Designing a minibinder against RsfS

The target is the ribosomal silencing factor RsfS from a Bacillota bacterium: MFMLKAVKLAGEAAEEKKAADIKILDISSRSSFTDYFILATGLNKIHTRAVADFVEETLAGQGVLPFSKGGYQEGEWILLDYLDFVVHIFTPEARDYYQLERLWHQD

The starting design is a 77-residue minibinder: PSREEEILEEFYELAKKFVDENYEENVKKRGLSLEEFARLFSVHALMIAAKHKMTLDEFEGYLEDLAEMVFELVEEL

Predicted starting complex, target first:
């Protein structure tokens, strides 16, 4: 599966699981460790885990497995690292506090 | 301590925990190269970067230091 198809599928899976405020950021010109960030917001830490589970399951159905995961137990900011892209799933409070979209996007 | 010194100390403490908890599974069992393992740590270090409101350019400037922390800690195992 081509990487861009996997990025789009991850965004679609998050939307299907009712995540909000989904953004796909192409950071390939500014980053040496990944090409895309996918940002999504769950209602709370139970919902963020459910979104992460569904994204992972959906991509696994296409043979795409994460290189690593982070933050799943806490649920406030979950990372799914696929090397060429990283999926970030936040509670609303974490999304507002960290503002990765603003800090890591070129204006 | 300065802002930079605080950041480097937080990265180093995270690197110690990361190496201790993840080296056997990812290097010994999964067969990751040391470079791949250091890259894995760099993604986890994003949380510290975000805490300190780093820009992407600023975070990129720490990537060599992050990798060196991991390489040195692995050598001490």
């Amino acid at each position: 599966m081509f990487m861009l198809k996997a990025v789009k599928l991850a965004g679609e899976a998050a939307e299907e699981k009712k995540a909000a405020d989904i953004k796909i950021l192409d950071i390939s010109s500014r980053s040496s460790f990944t090409d895309y960030f996918i940002l999504a917001t769950g209602l709370n830490k139970i919902h963020t885990r459910a979104v992460a589970d569904f994204v992972e399951e959906t991509l696994a159905g296409q043979g795409v497995l994460p290189f690593s995961k982070g933050g799943y137990q806490e649920g406030e900011w979950i990372l799914l690292d696929y090397l060429d892209f990283v999926v970030h799933i936040f509670t609303p409070e974490a999304r507002d506090y960290y503002q990765l979209e603003r800090l890591w996007h070129q204006d | 301590p300065s802002r930079e010194e605080e950041i480097l100390e937080e990265f180093y403490e995270l690197a110690k925990k990361f190496v201790d908890e993840n080296y056997e599974e990812n290097v010994k069992k999964r067969g990751l190269s040391l470079e791949e393992f250091a890259r894995l740590f760099s993604v986890h270090a994003l949380m510290i970067a975000a805490k300190h409101k780093m820009t992407l350019d600023e975070f990129e400037g720490y990537l060599e230091d992050l990798a060196e922390m991991v390489f040195e800690l692995v050598e001490e195992l």

The site includes the target's strand residues F67, W77, L79 and D81, loop residues S32, F33 and L83, and a helix bearing Y97 to W104. The binder meets it mainly through the second of its three helices.

All structures and binding outcomes here come from computer models, not measurements. Each trial is compared with the reference, the best design so far, and its mutations carry forward only if it becomes the new reference. Mutations always name binder residues.

Problem: Trial 1 combines V43S and L66M. In helix 2, V43 lies against the target's F33, L79 and D81, while L66 in helix 3 makes no lasting contact. What happens?

Solution: The pair is predicted to be advantageous and becomes the reference. S43 hydrogen bonds to target D81, and binder N26 engages target F67, though binder R39 loses its salt bridge to D81. M66 makes no lasting contact either. A polar partner probably suits the aspartate, but neither mutation is tested alone.

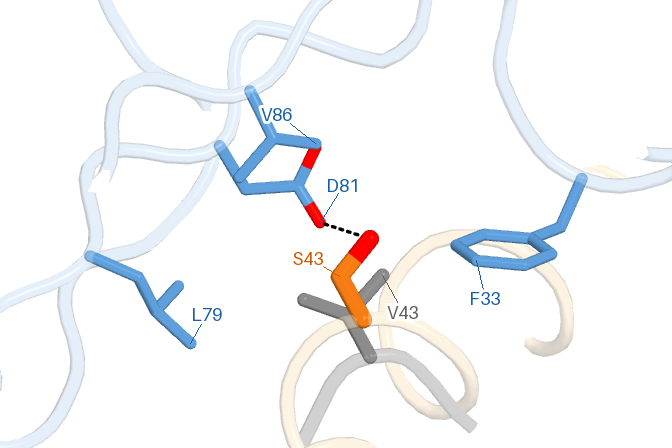
V43S near target F33, L79, D81 and V86, with the old side chain gray, the new one orange and target residues blue. The close-ups each come from a single predicted structure, whose polar contacts are dashed; the discussion ignores those that don't recur across predictions.

Problem: E60 in helix 3 hydrogen bonds to target S32. How does E60D fare in trial 2?

Solution: It is predicted to be tolerated, leaving the reference in place. The shorter acid gives up the bond and only grazes target R30, so that bond appears dispensable.

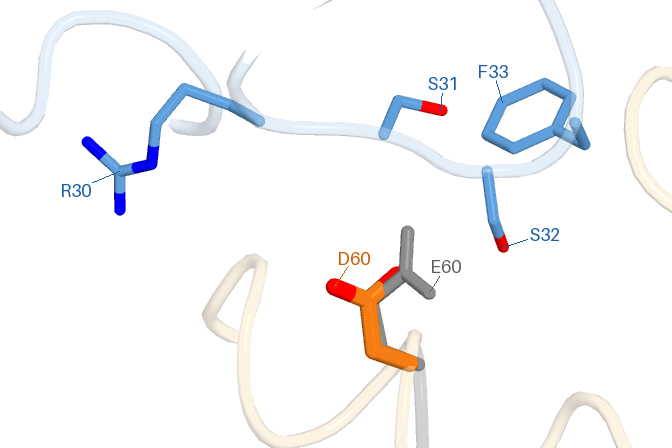
E60D near target R30, S31, S32 and F33.

Problem: L40 in helix 2 rests on target F67, D81 and L83. What does L40M do in trial 3?

Solution: Computed binding goes down. Methionine keeps target F67 and reaches S68, but leaves D81 and L83. Branched leucine may fit this spot better.

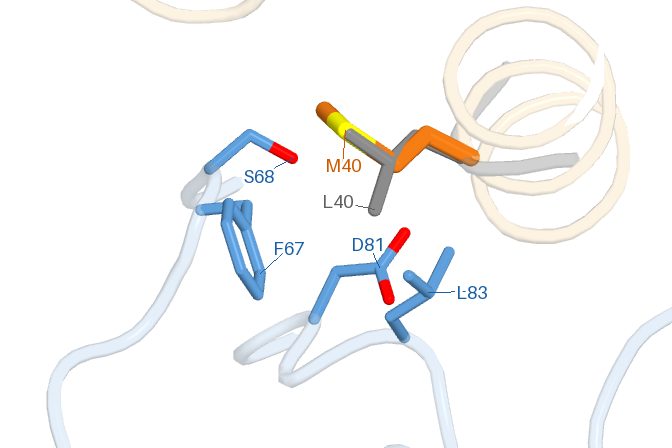
L40M near target F67, S68, D81 and L83.

Problem: Trial 4 is R39W, in helix 2, where the arginine leans on target F33. What is the effect?

Solution: The mutation is predicted to be severely damaging. Tryptophan touches target F33 and L83, but a rigid, neutral ring is probably a poor substitute for a flexible positive charge near the target's D81 and D84.

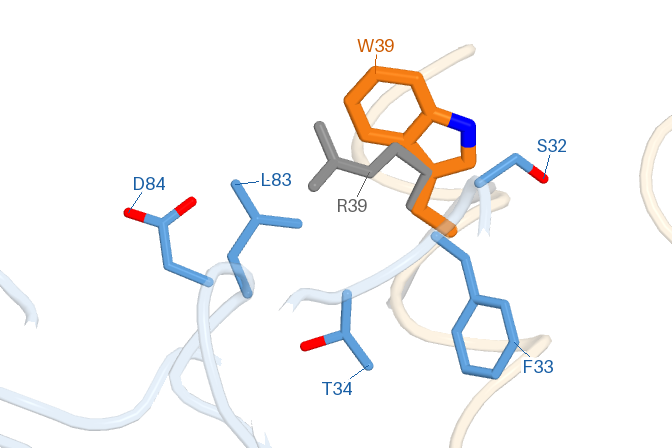
R39W near target F33, L83 and D84.

Problem: E36 in helix 2 contacts target L83. Where does E36H lead in trial 5?

Solution: Computed binding drops sharply. The model cannot place the binder reliably, so there are no trustworthy contacts to explain why.

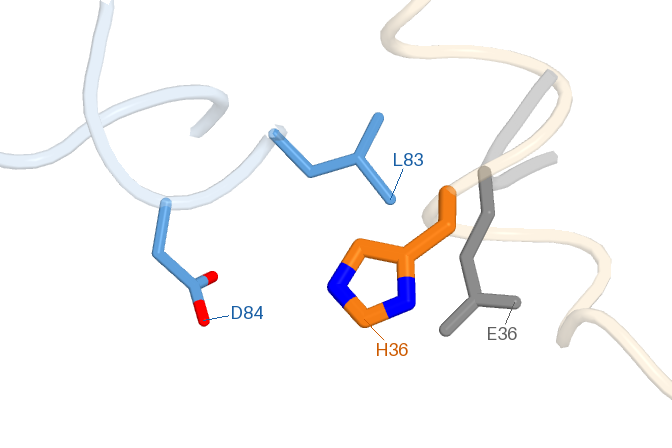
E36H near target L83 and D84.

Problem: Trial 6 pairs N22R with E60Y. N22 in helix 1 brushes target F67 and S68, and E60 bonds to target S32. What follows?

Solution: Together they are predicted to be damaging. R22 hydrogen bonds to target S68 and the K69 backbone, and Y60 to the target's R30 backbone, while binder L56 loses touch with that arginine. New hydrogen bonds do not guarantee a gain, and either mutation could be responsible.

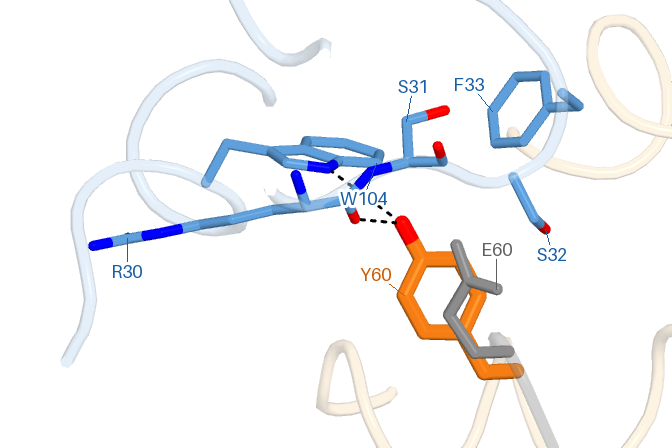
E60Y near target R30, S31, S32 and W104.

Problem: L32, in the loop after helix 1, sits against target F67. How does trial 7, L32R, turn out?

Solution: Computed binding falls. Arginine still touches F67, but binder N26 and R30 stop packing against that ring. The added charge may unsettle the cluster around it.

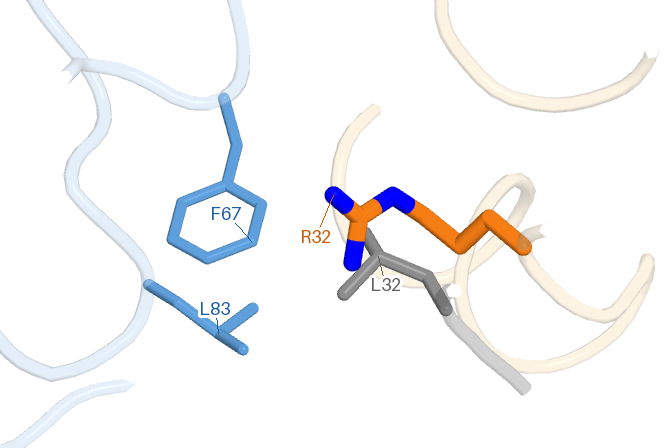
L32R near target F67 and L83.

Problem: M54, in the loop after helix 2, only skims target L103. What comes of M54A in trial 8?

Solution: Computed binding goes up, and M54A joins the reference. Alanine also just skims L103. Binder L46 trades target F33 for L100, and E60 loses its bond to target S32. Removing bulk may let the helices settle differently, though the contacts give no clear explanation.

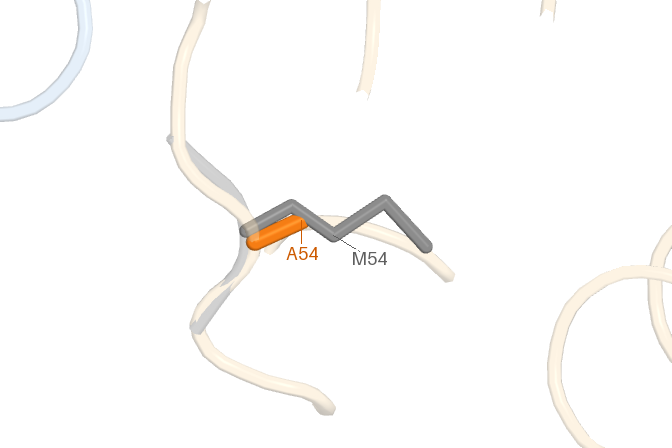
M54A, with no target residue close enough to draw.

Problem: S42 in helix 2 touches target F33. What does trial 9 find with S42I?

Solution: This is predicted to be damaging. Isoleucine holds no stable target contact, and binder N26 lets go of target F67 while E36 and R39 move onto it. The larger side chain may shift how the binder sits.

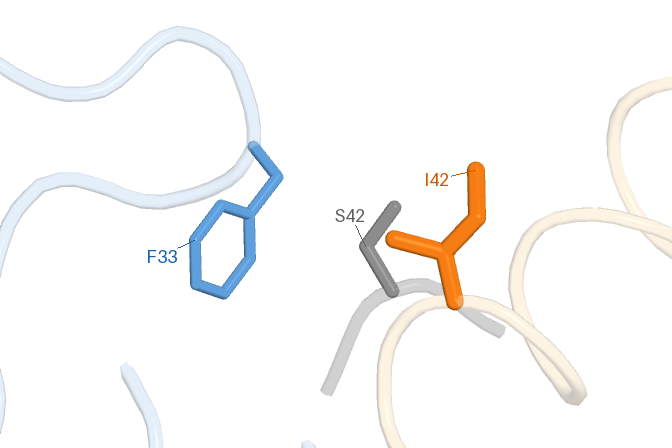
S42I near target F33.

Problem: Trial 10 tries L40H at the leucine covering target F67, D81 and L83. How does it compare?

Solution: Computed binding goes down. Histidine keeps all three contacts and adds hydrogen bonds to target S68 and D81. However, binder E36 leaves target L83, and R39 loses a salt bridge to target D84. As with methionine, leucine's shape seems hard to replace.

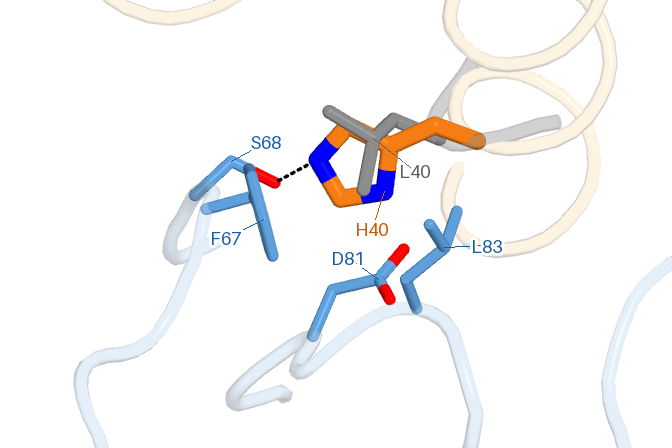
L40H near target F67, S68, D81 and L83.

Problem: L56 in helix 3 lies on target R30 and W104. What does L56N change in trial 11?

Solution: Computed binding holds about steady, so the reference stays. Asparagine keeps the W104 contact, and binder E60 regains its bond to target S32. This position apparently need not be hydrophobic.

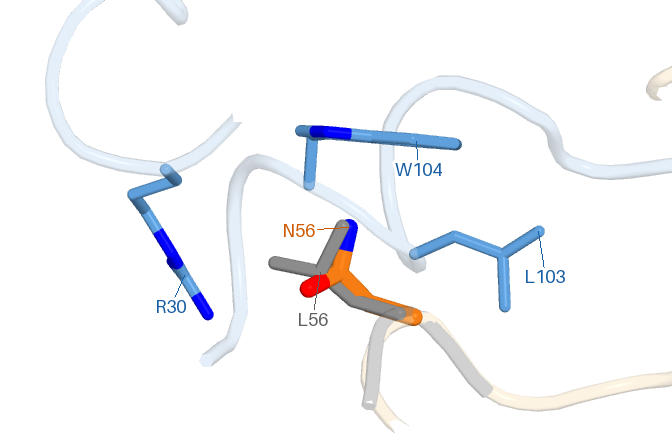
L56N near target R30, L103 and W104.

Problem: The binder's R30 in helix 1 bonds to the target's P66 backbone and lies against F67. What about R30P, in trial 12?

Solution: It is predicted to be highly damaging. Proline keeps no lasting target contact, and binder N26 loses its bond to target F67 while L32 slips off the ring. Proline cannot donate a hydrogen bond and may also distort the helix.

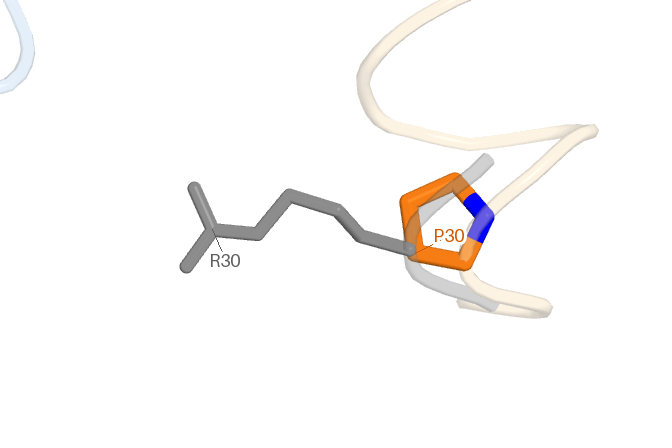
R30P, with the old binder laid onto the new pose and no target residue close enough to draw.

Problem: K51 in helix 2 makes glancing contact with target Y98. How does K51N do in trial 13?

Solution: Computed binding falls steeply. Asparagine grazes target Y97 and Y98, and far away binder N26 loses target F67. The local contacts do not explain so large a drop, though asparagine's weak preference for helices may contribute.

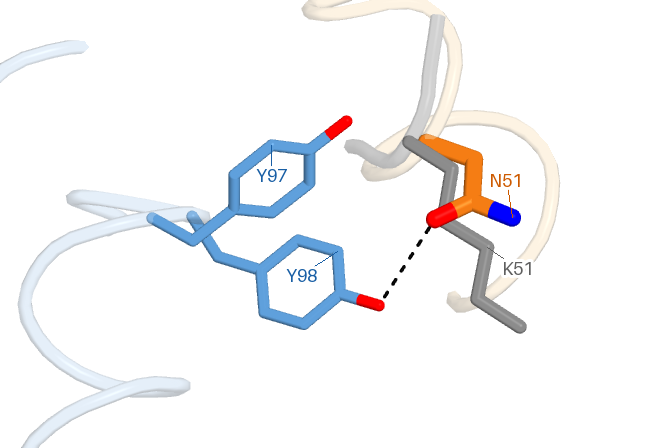
K51N near target Y97 and Y98.

Problem: Trial 14 combines L40A and T55V. L40 covers target F67, D81 and L83, and T55, in the loop before helix 3, brushes target L103. What results?

Solution: The pair is predicted to be strongly damaging. A40 hardly reaches target D81 and L83, V55 has no stable contact, and binder L56 moves from target R30 and W104 to L103. Lost leucine packing would fit the earlier trials at position 40, but T55V may share the blame.

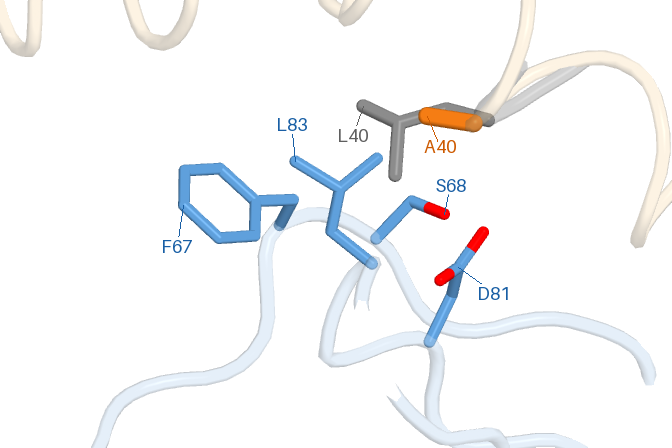
L40A near target F67, S68, D81 and L83.

Problem: N26 in helix 1 touches target F67 and hydrogen bonds to its backbone. What is the outcome of N26Y in trial 15?

Solution: Computed binding goes down a long way. Tyrosine only brushes target F67 and S68, and binder R30 loses its hold on target P66 and F67. The ring is probably too large to take over the small amide's bond.

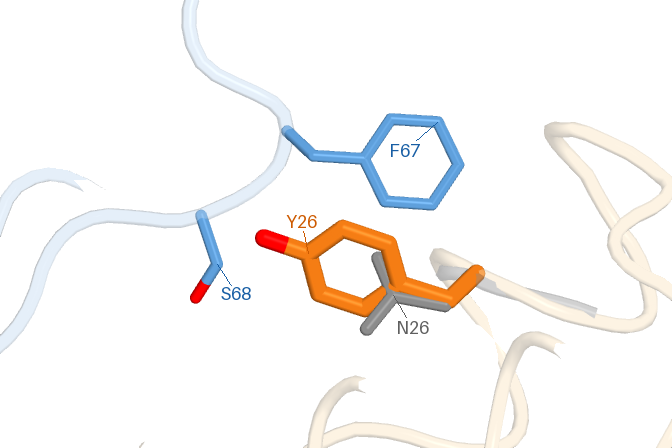
N26Y near target F67 and S68, with the old binder laid onto the new pose.

Problem: Trial 16 makes E36V and L63R. E36 contacts target L83, while L63 in helix 3 grazes target S32. What do they do together?

Solution: They are predicted to be tolerated, and the reference is unchanged. Both new residues keep the old contacts. Binder E60 gains bonds to target S32, perhaps offsetting R39's loss of its bonds to target F33 and D84. Position 36 seems not to require an acid, at least in this pairing.

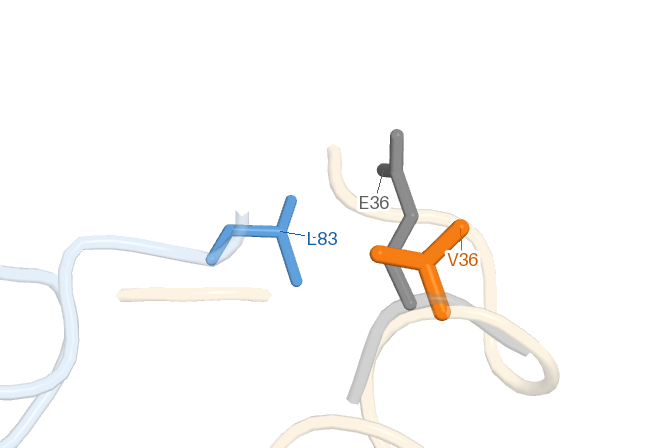
E36V near target L83.

Problem: Trial 17 puts K51R at the lysine that skims target Y98. What is the result?

Solution: Computed binding is essentially unchanged, and lysine stays. Arginine packs more fully against Y98. Set beside K51N, this suggests that length, positive charge or helix preference matters more than the contact itself.

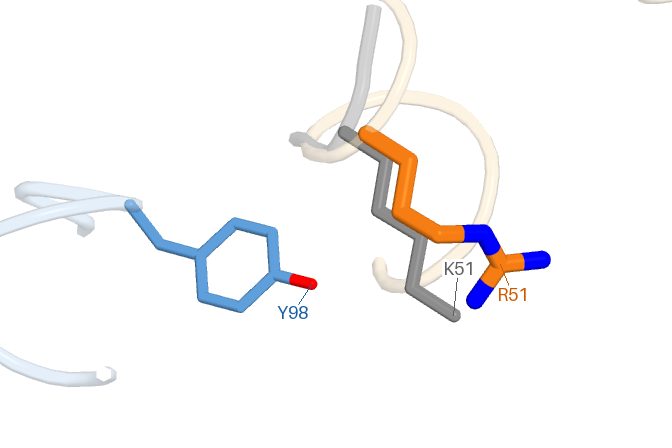
K51R near target Y98.

Problem: S43 hydrogen bonds to target D81. How does S43I fare in trial 18?

Solution: It is predicted to be very damaging, and the binder's placement becomes too uncertain to read contacts from. Isoleucine cannot supply the hydrogen bond and may crowd the aspartate, consistent with the gain in the trial that replaced valine.

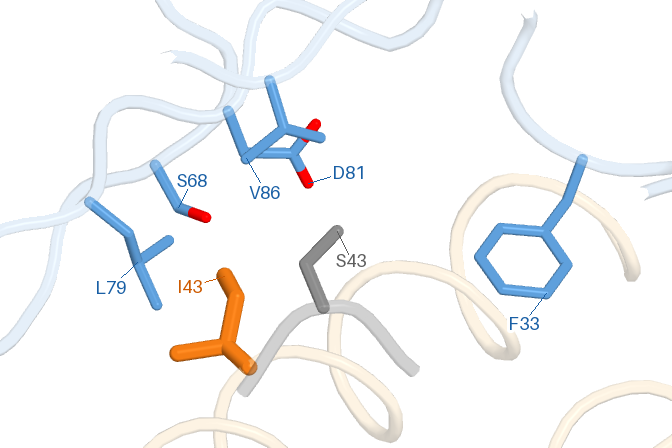
S43I near target F33, L79, D81 and V86.

Problem: Trial 19 is S43N, at the same serine bonded to target D81. What happens?

Solution: The mutation is predicted to be advantageous and enters the reference. Asparagine keeps the D81 bond, adds one to the target's L83 backbone and packs against D81 and V86. Binder E60 also bonds to target S32 again. The amide probably succeeds by filling more space while still satisfying the aspartate.

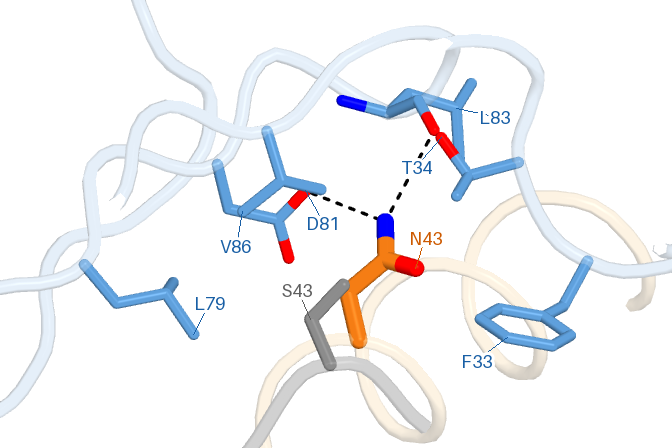
S43N near target F33, D81, L83 and V86.

The best design overall carries V43N, M54A and L66M. Its modelled interface is confident, and it is predicted to bind far better than the start: PSREEEILEEFYELAKKFVDENYEENVKKRGLSLEEFARLFSNHALMIAAKHKATLDEFEGYLEDMAEMVFELVEEL

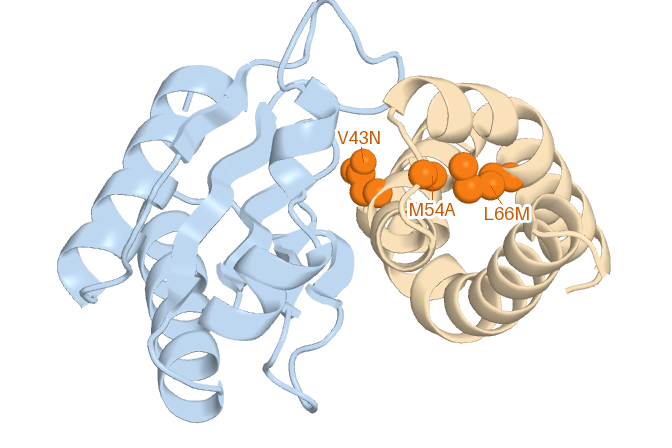
The final complex, with the target pale blue, the binder pale orange and side chains that differ from the start as orange spheres.

What does this target want? The predictions favor a hydrogen bond donor at binder position 43, facing target D81, with asparagine ahead of serine and isoleucine far behind. Nearby they favor leucine at 40, arginine at 39 and a small serine at 42. Around target F67, they favor N26 and R30 bonding to the backbone, with hydrophobic L32 against the ring.

Binder H44 also bonds to target S68, and L46, M47, A50 and F59 cover a nonpolar surface including target F33, F37, W77 and W104, though no trial varies them. The predictions prefer alanine to methionine at 54, accept lysine or arginine at 51, and allow some latitude at 56 and 60. They argue against the rings tried at 26, 36, 39 and 40, proline at 30, arginine at 32 and asparagine at 51, and against gaining contacts at one position while disturbing those around it.